Side-chain swaps in a minibinder for a BON domain-containing protein

The target was a BON domain-containing protein from Actinomycetes, possibly a single domain of it. Its site was a largely nonpolar helix face bordered by loops carrying polar and charged residues.

Target sequence: MKTTTTHEHDLQHQVEEALEWAPEIDSALVGVSVIGSTVTLSGQVSSPWQKRLAARTAMRIKGVTSLANDLVVHHLDDPRTDTDVAMAASALIAWNNDVPDQSVKVTVDDHVVTLTGEVLWDYQRQAAHRAVEHLDGVRDVRNRISLTPRPQADAVETEAAVRRAIVRDASVDASHVHVKVHGSRITLTGHVASWSEKRSAAKAAWSSPHVDHVENRITVSAR

The starting minibinder, 64 residues long: MTKEQKEFVKEFKFFLKENEENGKISSDAADDFIKLIESFEKTGSPFTFSLLLQLFDIIKRKLQ

In silico complex, binder last:
């Protein structure tokens, strides 16, 4: 059922005109209806970003007090769409100062970004992941970047170095924390008083140049 | 491309050039962004344009 007053017609026209001036939106694919001061957007857009932009554009019009956003995001199942997402993800990663040049490769298939390559430090791997995870056209990120740790002659030395790093963090009571190294893998066990201490112990272990995996089995207990 | 899209592309390219010259964006990163802009200029894809808008917003916010 559709009832349009002069006021509703004016709001509809203003919203339609605003959408026509938004270069990101194919306004021919967007329908606008108004009941009272509520605007309903229908039809289709190409991305969640466009859906949000259409809503913001409509809500900025004087007299619009509420919005029903019924736009459908129609993702093109076209390999060229994934190609553009891969180019965008690669550009963002290349721009990120925390990711070494040419260390990470990007592939995109069915809107899933897969990151591969090798970096020295876990924070670099995490920076690459964060750079792309909110990019429109990305449904999921699979982070398969490996760490390239420097060789260590002795697991005992690595355990001692990690333990020293944990002890240097004054916010962590390391007296009940145990470090076990097997190759390039570190297992943390024992207990701490807080979740913050548990995270800080793992962070210290990840700072070792000889690690490619940390298994954090520390439990959190009042004592 | 529409007039608005051409103006956006000019603005984005100018932004990249200024920030490359002042050292806030490396030449390699600027070249990567330019390649995506050029891909849009060739295809006219509405999705690619939407992606460029998102990228520009991300970069501007981080460089503030």

All structures and outcomes here were predicted rather than measured, and real binding may differ.

The binder's second and third helices lay against target A88, A91, L92 and W95, with the target's acidic D84, D101 and D136 around them. Each candidate was made from the working design, the best so far, and compared with it.

The first candidate was D28R/L53Q. Binder D28, in the second helix, sat near the like charge of target D101, while L53, in the third, had no steady partner. The pair was computed to be favorable and entered the working design. R28 formed a salt bridge with target D101 and touched Q102, while Q53 stayed free. Relief of charge repulsion was the likely reason, although neither swap was made alone.

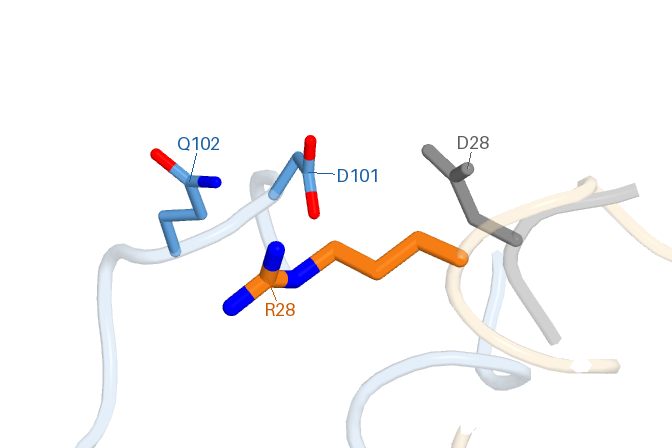
D28R beside target D101 and Q102, with the old side chain in gray, the new one in orange and target residues in blue. In every panel, a dashed line is a polar contact in that particular model; the text goes by what most predictions agree on, which may be fewer bonds.

A29W/K35I changed the second helix, where A29 rested against target A94 and W95 and K35 grazed target M87. The modelled interaction got much weaker. W29 kept both neighbors and hydrogen-bonded to the A94 backbone, and I35 still grazed M87, but binder R28 lost target Q102. The large ring may have been hard to accommodate.

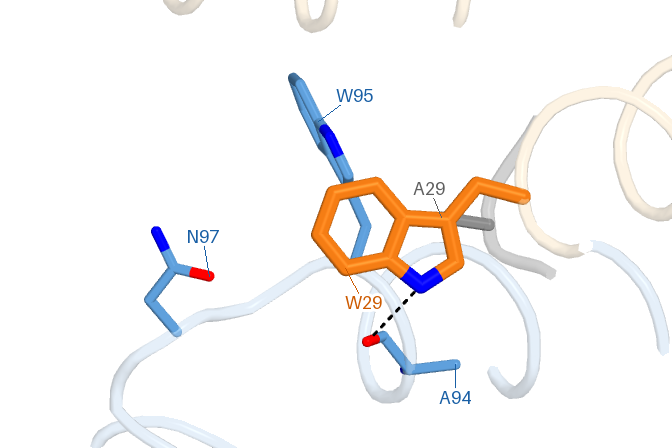
A29W with target A94, W95 and N97.

In D32T/F47S, binder D32 had touched target A91, and F47, in the third helix, had nestled among target H75, T81, V85, D136 and G137. This candidate ranked far worse. T32 added target S90, but S47 met target P79 and R80 instead of its old partners, and binder F33 lost target L92. New contacts with R80 probably could not make up for the missing aromatic ring.

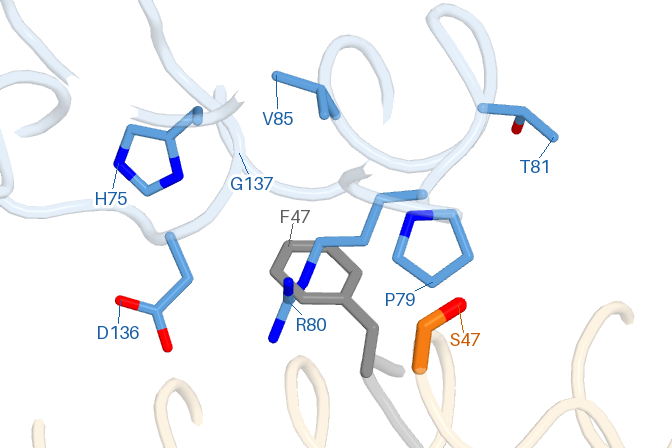
F47S among target H75, P79, R80, T81, V85, D136 and G137.

Q53R/K62M altered the third helix, where Q53 had no lasting contact and K62 lay against target W95. It was predicted to destabilize the complex greatly. R53 remained free, M62 still met W95, and binder Q54 even gained a hydrogen bond to target D136. The contacts did not explain this result.

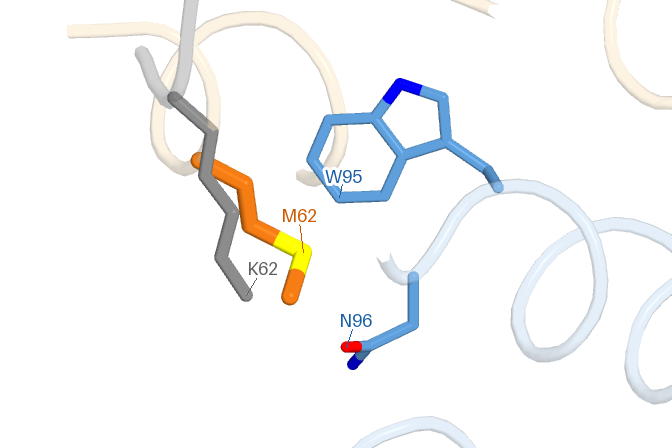
K62M near target W95 and N96.

R28N replaced the arginine that paired with target D101 and touched Q102. It ranked about the same, and R28 stayed. N28 hydrogen-bonded to D101, suggesting that a neutral polar partner served about as well as a salt bridge.

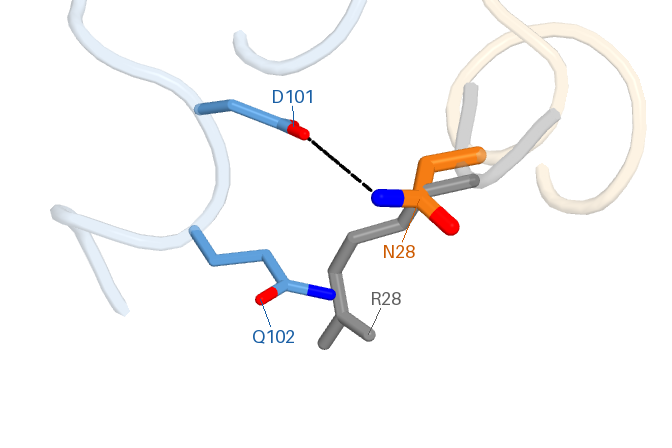
R28N with target D101 and Q102.

Next came E4Y/Q54K. E4, in the first helix, had no steady partner, whereas Q54, in the third, hydrogen-bonded to the backbone of target H134 and D136 and leaned on L135 and D136. The pair was computed to be strongly unfavorable. Y4 stayed free, K54 held only H134, and binder F33 lost target L92. Glutamine's amide can both donate and accept hydrogen bonds, so it plausibly suited this loop better than lysine, which only donates.

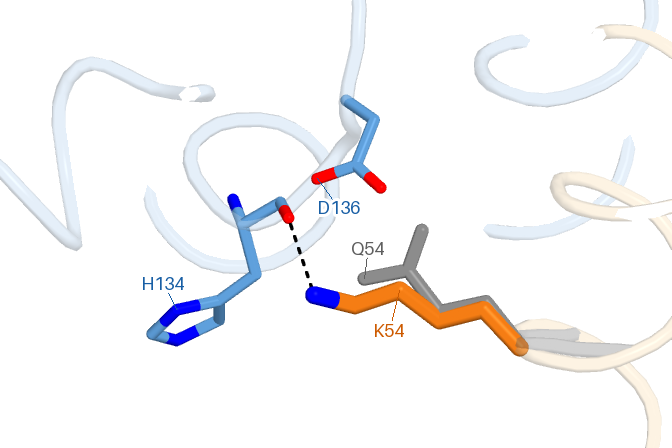
Q54K with target H134 and D136, the old binder overlaid on the new pose.

T48N changed a third-helix threonine that sat against target D84 and hydrogen-bonded to it. The modelled interaction became far weaker. N48 touched target R80 instead, and binder A29 lost target A94. Asparagine is also polar, but apparently lacked the geometry that placed threonine's hydroxyl on D84.

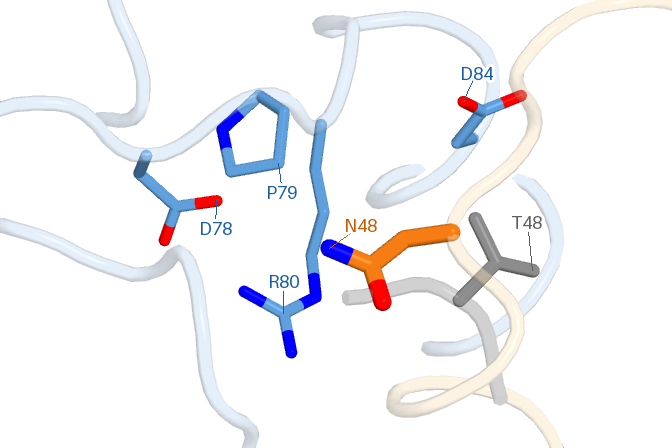
T48N among target D78, P79, R80 and D84.

F47Y/Q54Y revisited two binder residues that met the target loop spanning H134 to G137. It ranked far worse. Y47 hydrogen-bonded to the backbone of target D136 but lost H75, while Y54 kept only target L135. Binder F33 and I58 both left target L92. Losing glutamine's hydrogen bonds was a plausible cause, though either tyrosine could have contributed.

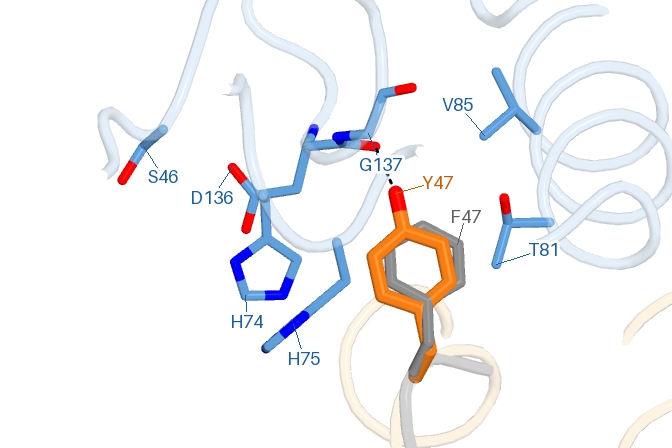
F47Y with target H75, T81, V85, D136 and G137.

In F33L/I58M, the second helix's F33 had spanned target A91, L92 and W95, and the third helix's I58 had touched L92. The swaps were predicted to destabilize the complex. M58 retained L92, but L33 reached only A91, suggesting that leucine covered this surface less fully than the ring.

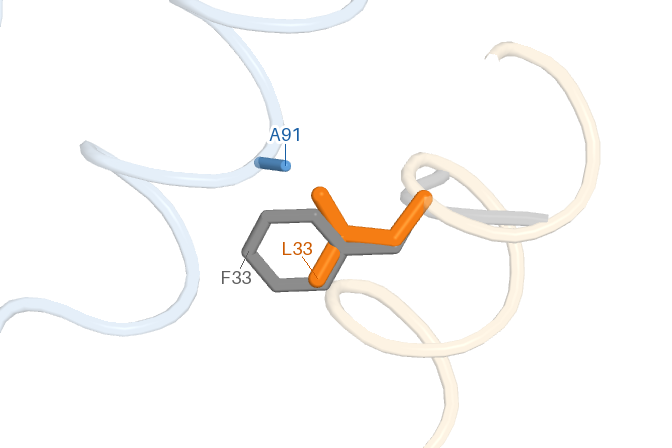
F33L beside target A91, the old binder overlaid on the new pose.

A29T/I58V changed the alanine against target A94 and W95 and the isoleucine against target L92. It was computed to be unfavorable. V58 kept L92, but T29 lost A94, and binder F33 lost L92 and W95. As with tryptophan, something larger than alanine at position 29 may have disturbed nearby packing.

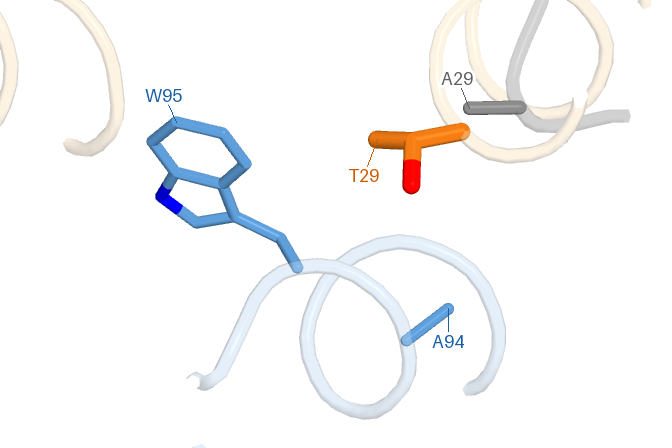
A29T next to target A94 and W95.

L36Y replaced a second-helix leucine lying across target D84, M87 and A88. A large destabilization of the complex was predicted. Y36 kept those partners, yet binder F47 lost target V85, D136 and G137. The extra bulk probably shifted the binder and loosened the fit elsewhere.

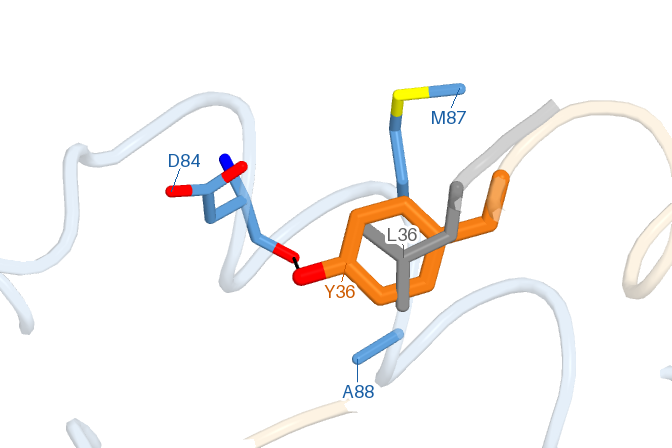
L36Y with target D84, M87 and A88.

I59M changed a third-helix residue resting on target W95. The modelled interaction got stronger, and M59 joined the working design. It still met W95, and binder Q53 gained contact with target E24. Flexible, unbranched methionine may have settled more comfortably against the indole ring.

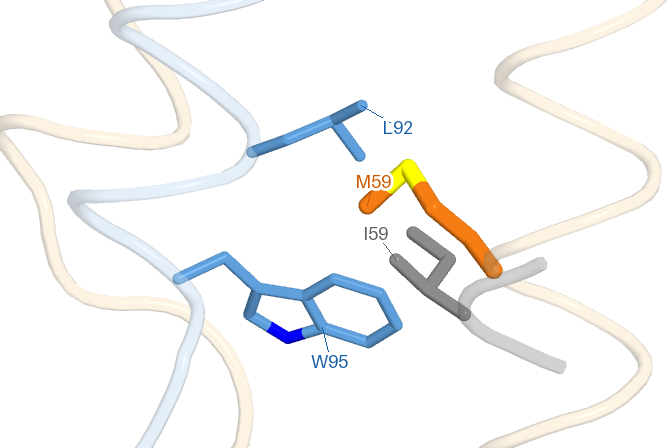
I59M near target L92 and W95.

S26K/D32L involved a loop serine with no steady partner and the aspartate against target A91. This candidate ranked better, and both swaps were carried forward. K26 hydrogen-bonded to the backbone of target A94, L32 lay on A91, and binder L51 gained target D136. Binder K24 and S50 lost hydrogen bonds to the target, and Q53 left target E24. The gain could have come from the new hydrogen bond, a nonpolar partner for A91, or less negative charge near an acidic site.

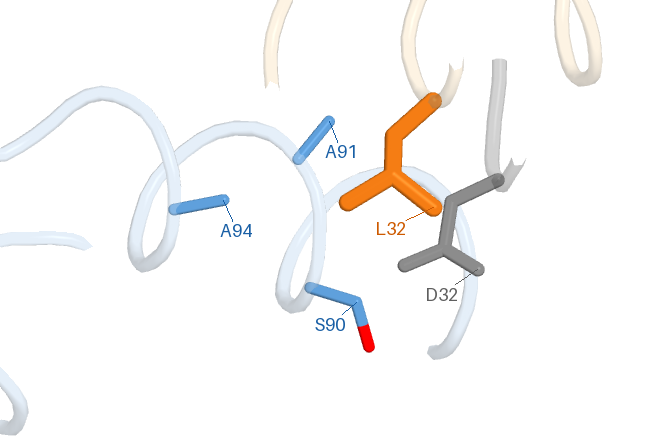
D32L with target S90, A91 and A94.

F33A/L51M changed the ring over target A91, L92 and W95 and a third-helix leucine among target D84, V85, A88, L135 and D136. It was computed to be highly unfavorable. A33 only brushed A91, M51 kept just D84 and V85, and binder R28 lost its salt bridge. Together the swaps probably hollowed out the nonpolar center of the interface.

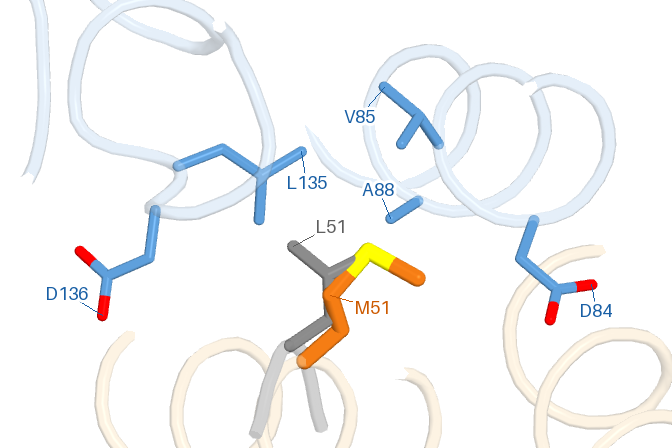
L51M among target D84, V85, A88, L135 and D136.

In L32M/F33Y, both old residues had touched target A91, with F33 extending to target L92 and W95. The modelled interaction got much weaker. M32 added target S90, but Y33 met only A91, and binder T43 and L51 lost target R80 and D136, respectively. Tyrosine's hydroxyl may have suited this nonpolar patch poorly. Every replacement of F33 lost L92 and W95, although each came with another swap.

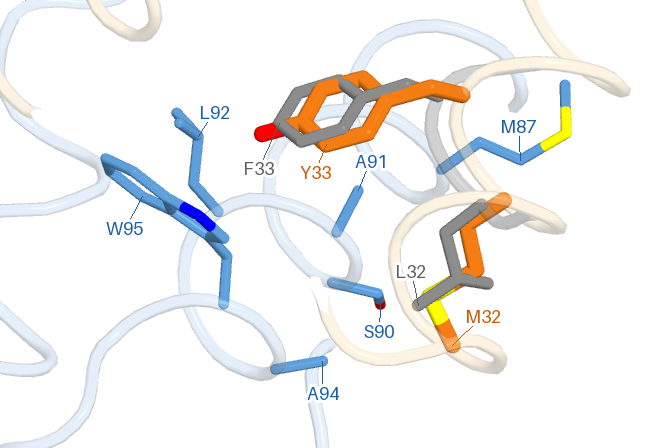
L32M/F33Y with target M87, S90, A91, L92, A94 and W95.

I58L replaced an isoleucine that by then only skimmed target L92 and W95. The ranking was essentially unchanged, so I58 stayed. L58 rested on W95, and the two similar side chains seemed interchangeable here.

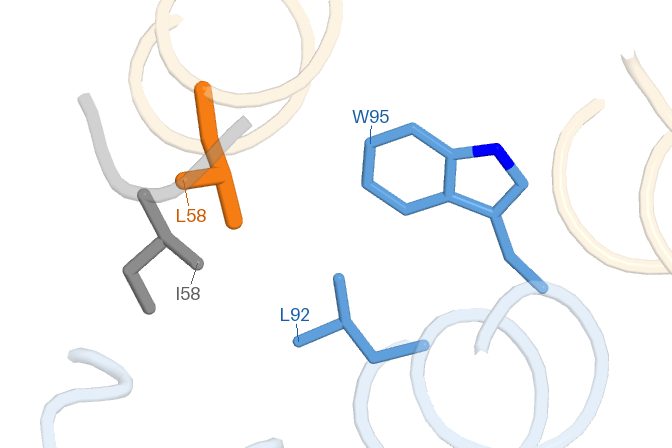
I58L beside target L92 and W95.

The best design overall carried S26K/D28R/D32L/L53Q/I59M. It ranked far better than the start, and its interface was predicted with confidence.

Its sequence: MTKEQKEFVKEFKFFLKENEENGKIKSRAADLFIKLIESFEKTGSPFTFSLLQQLFDIMKRKLQ

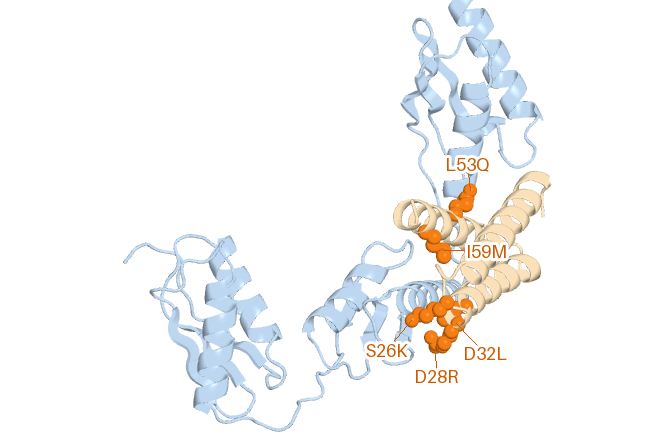
The whole final complex, with the target in pale blue, the binder in pale orange and side chains that differ from the start as orange spheres.

For this target, the predictions favored a closely fitted nonpolar center: binder F33 across target A91, L92 and W95, leucines at binder positions 36 and 51 around target A88, and binder F47 between target V85 and the nearby loop. Beside target W95, they favored methionine at binder position 59 and a small alanine at 29. They also favored precise polar contacts, from binder T48 to target D84 and from binder Q54 to the backbone of target H134 and D136.

At the edge, the predictions supported arginine or asparagine at binder position 28, facing target D101, and binder K26 together with L32. They argued against added bulk at binder positions 29 and 36, against replacing F33, F47, T48 or Q54 even with related side chains, and more tentatively against acidic residues at 28 and 32. The preferences at 36, 48 and 59 rested on single swaps, while most of the others were inferred from pairs.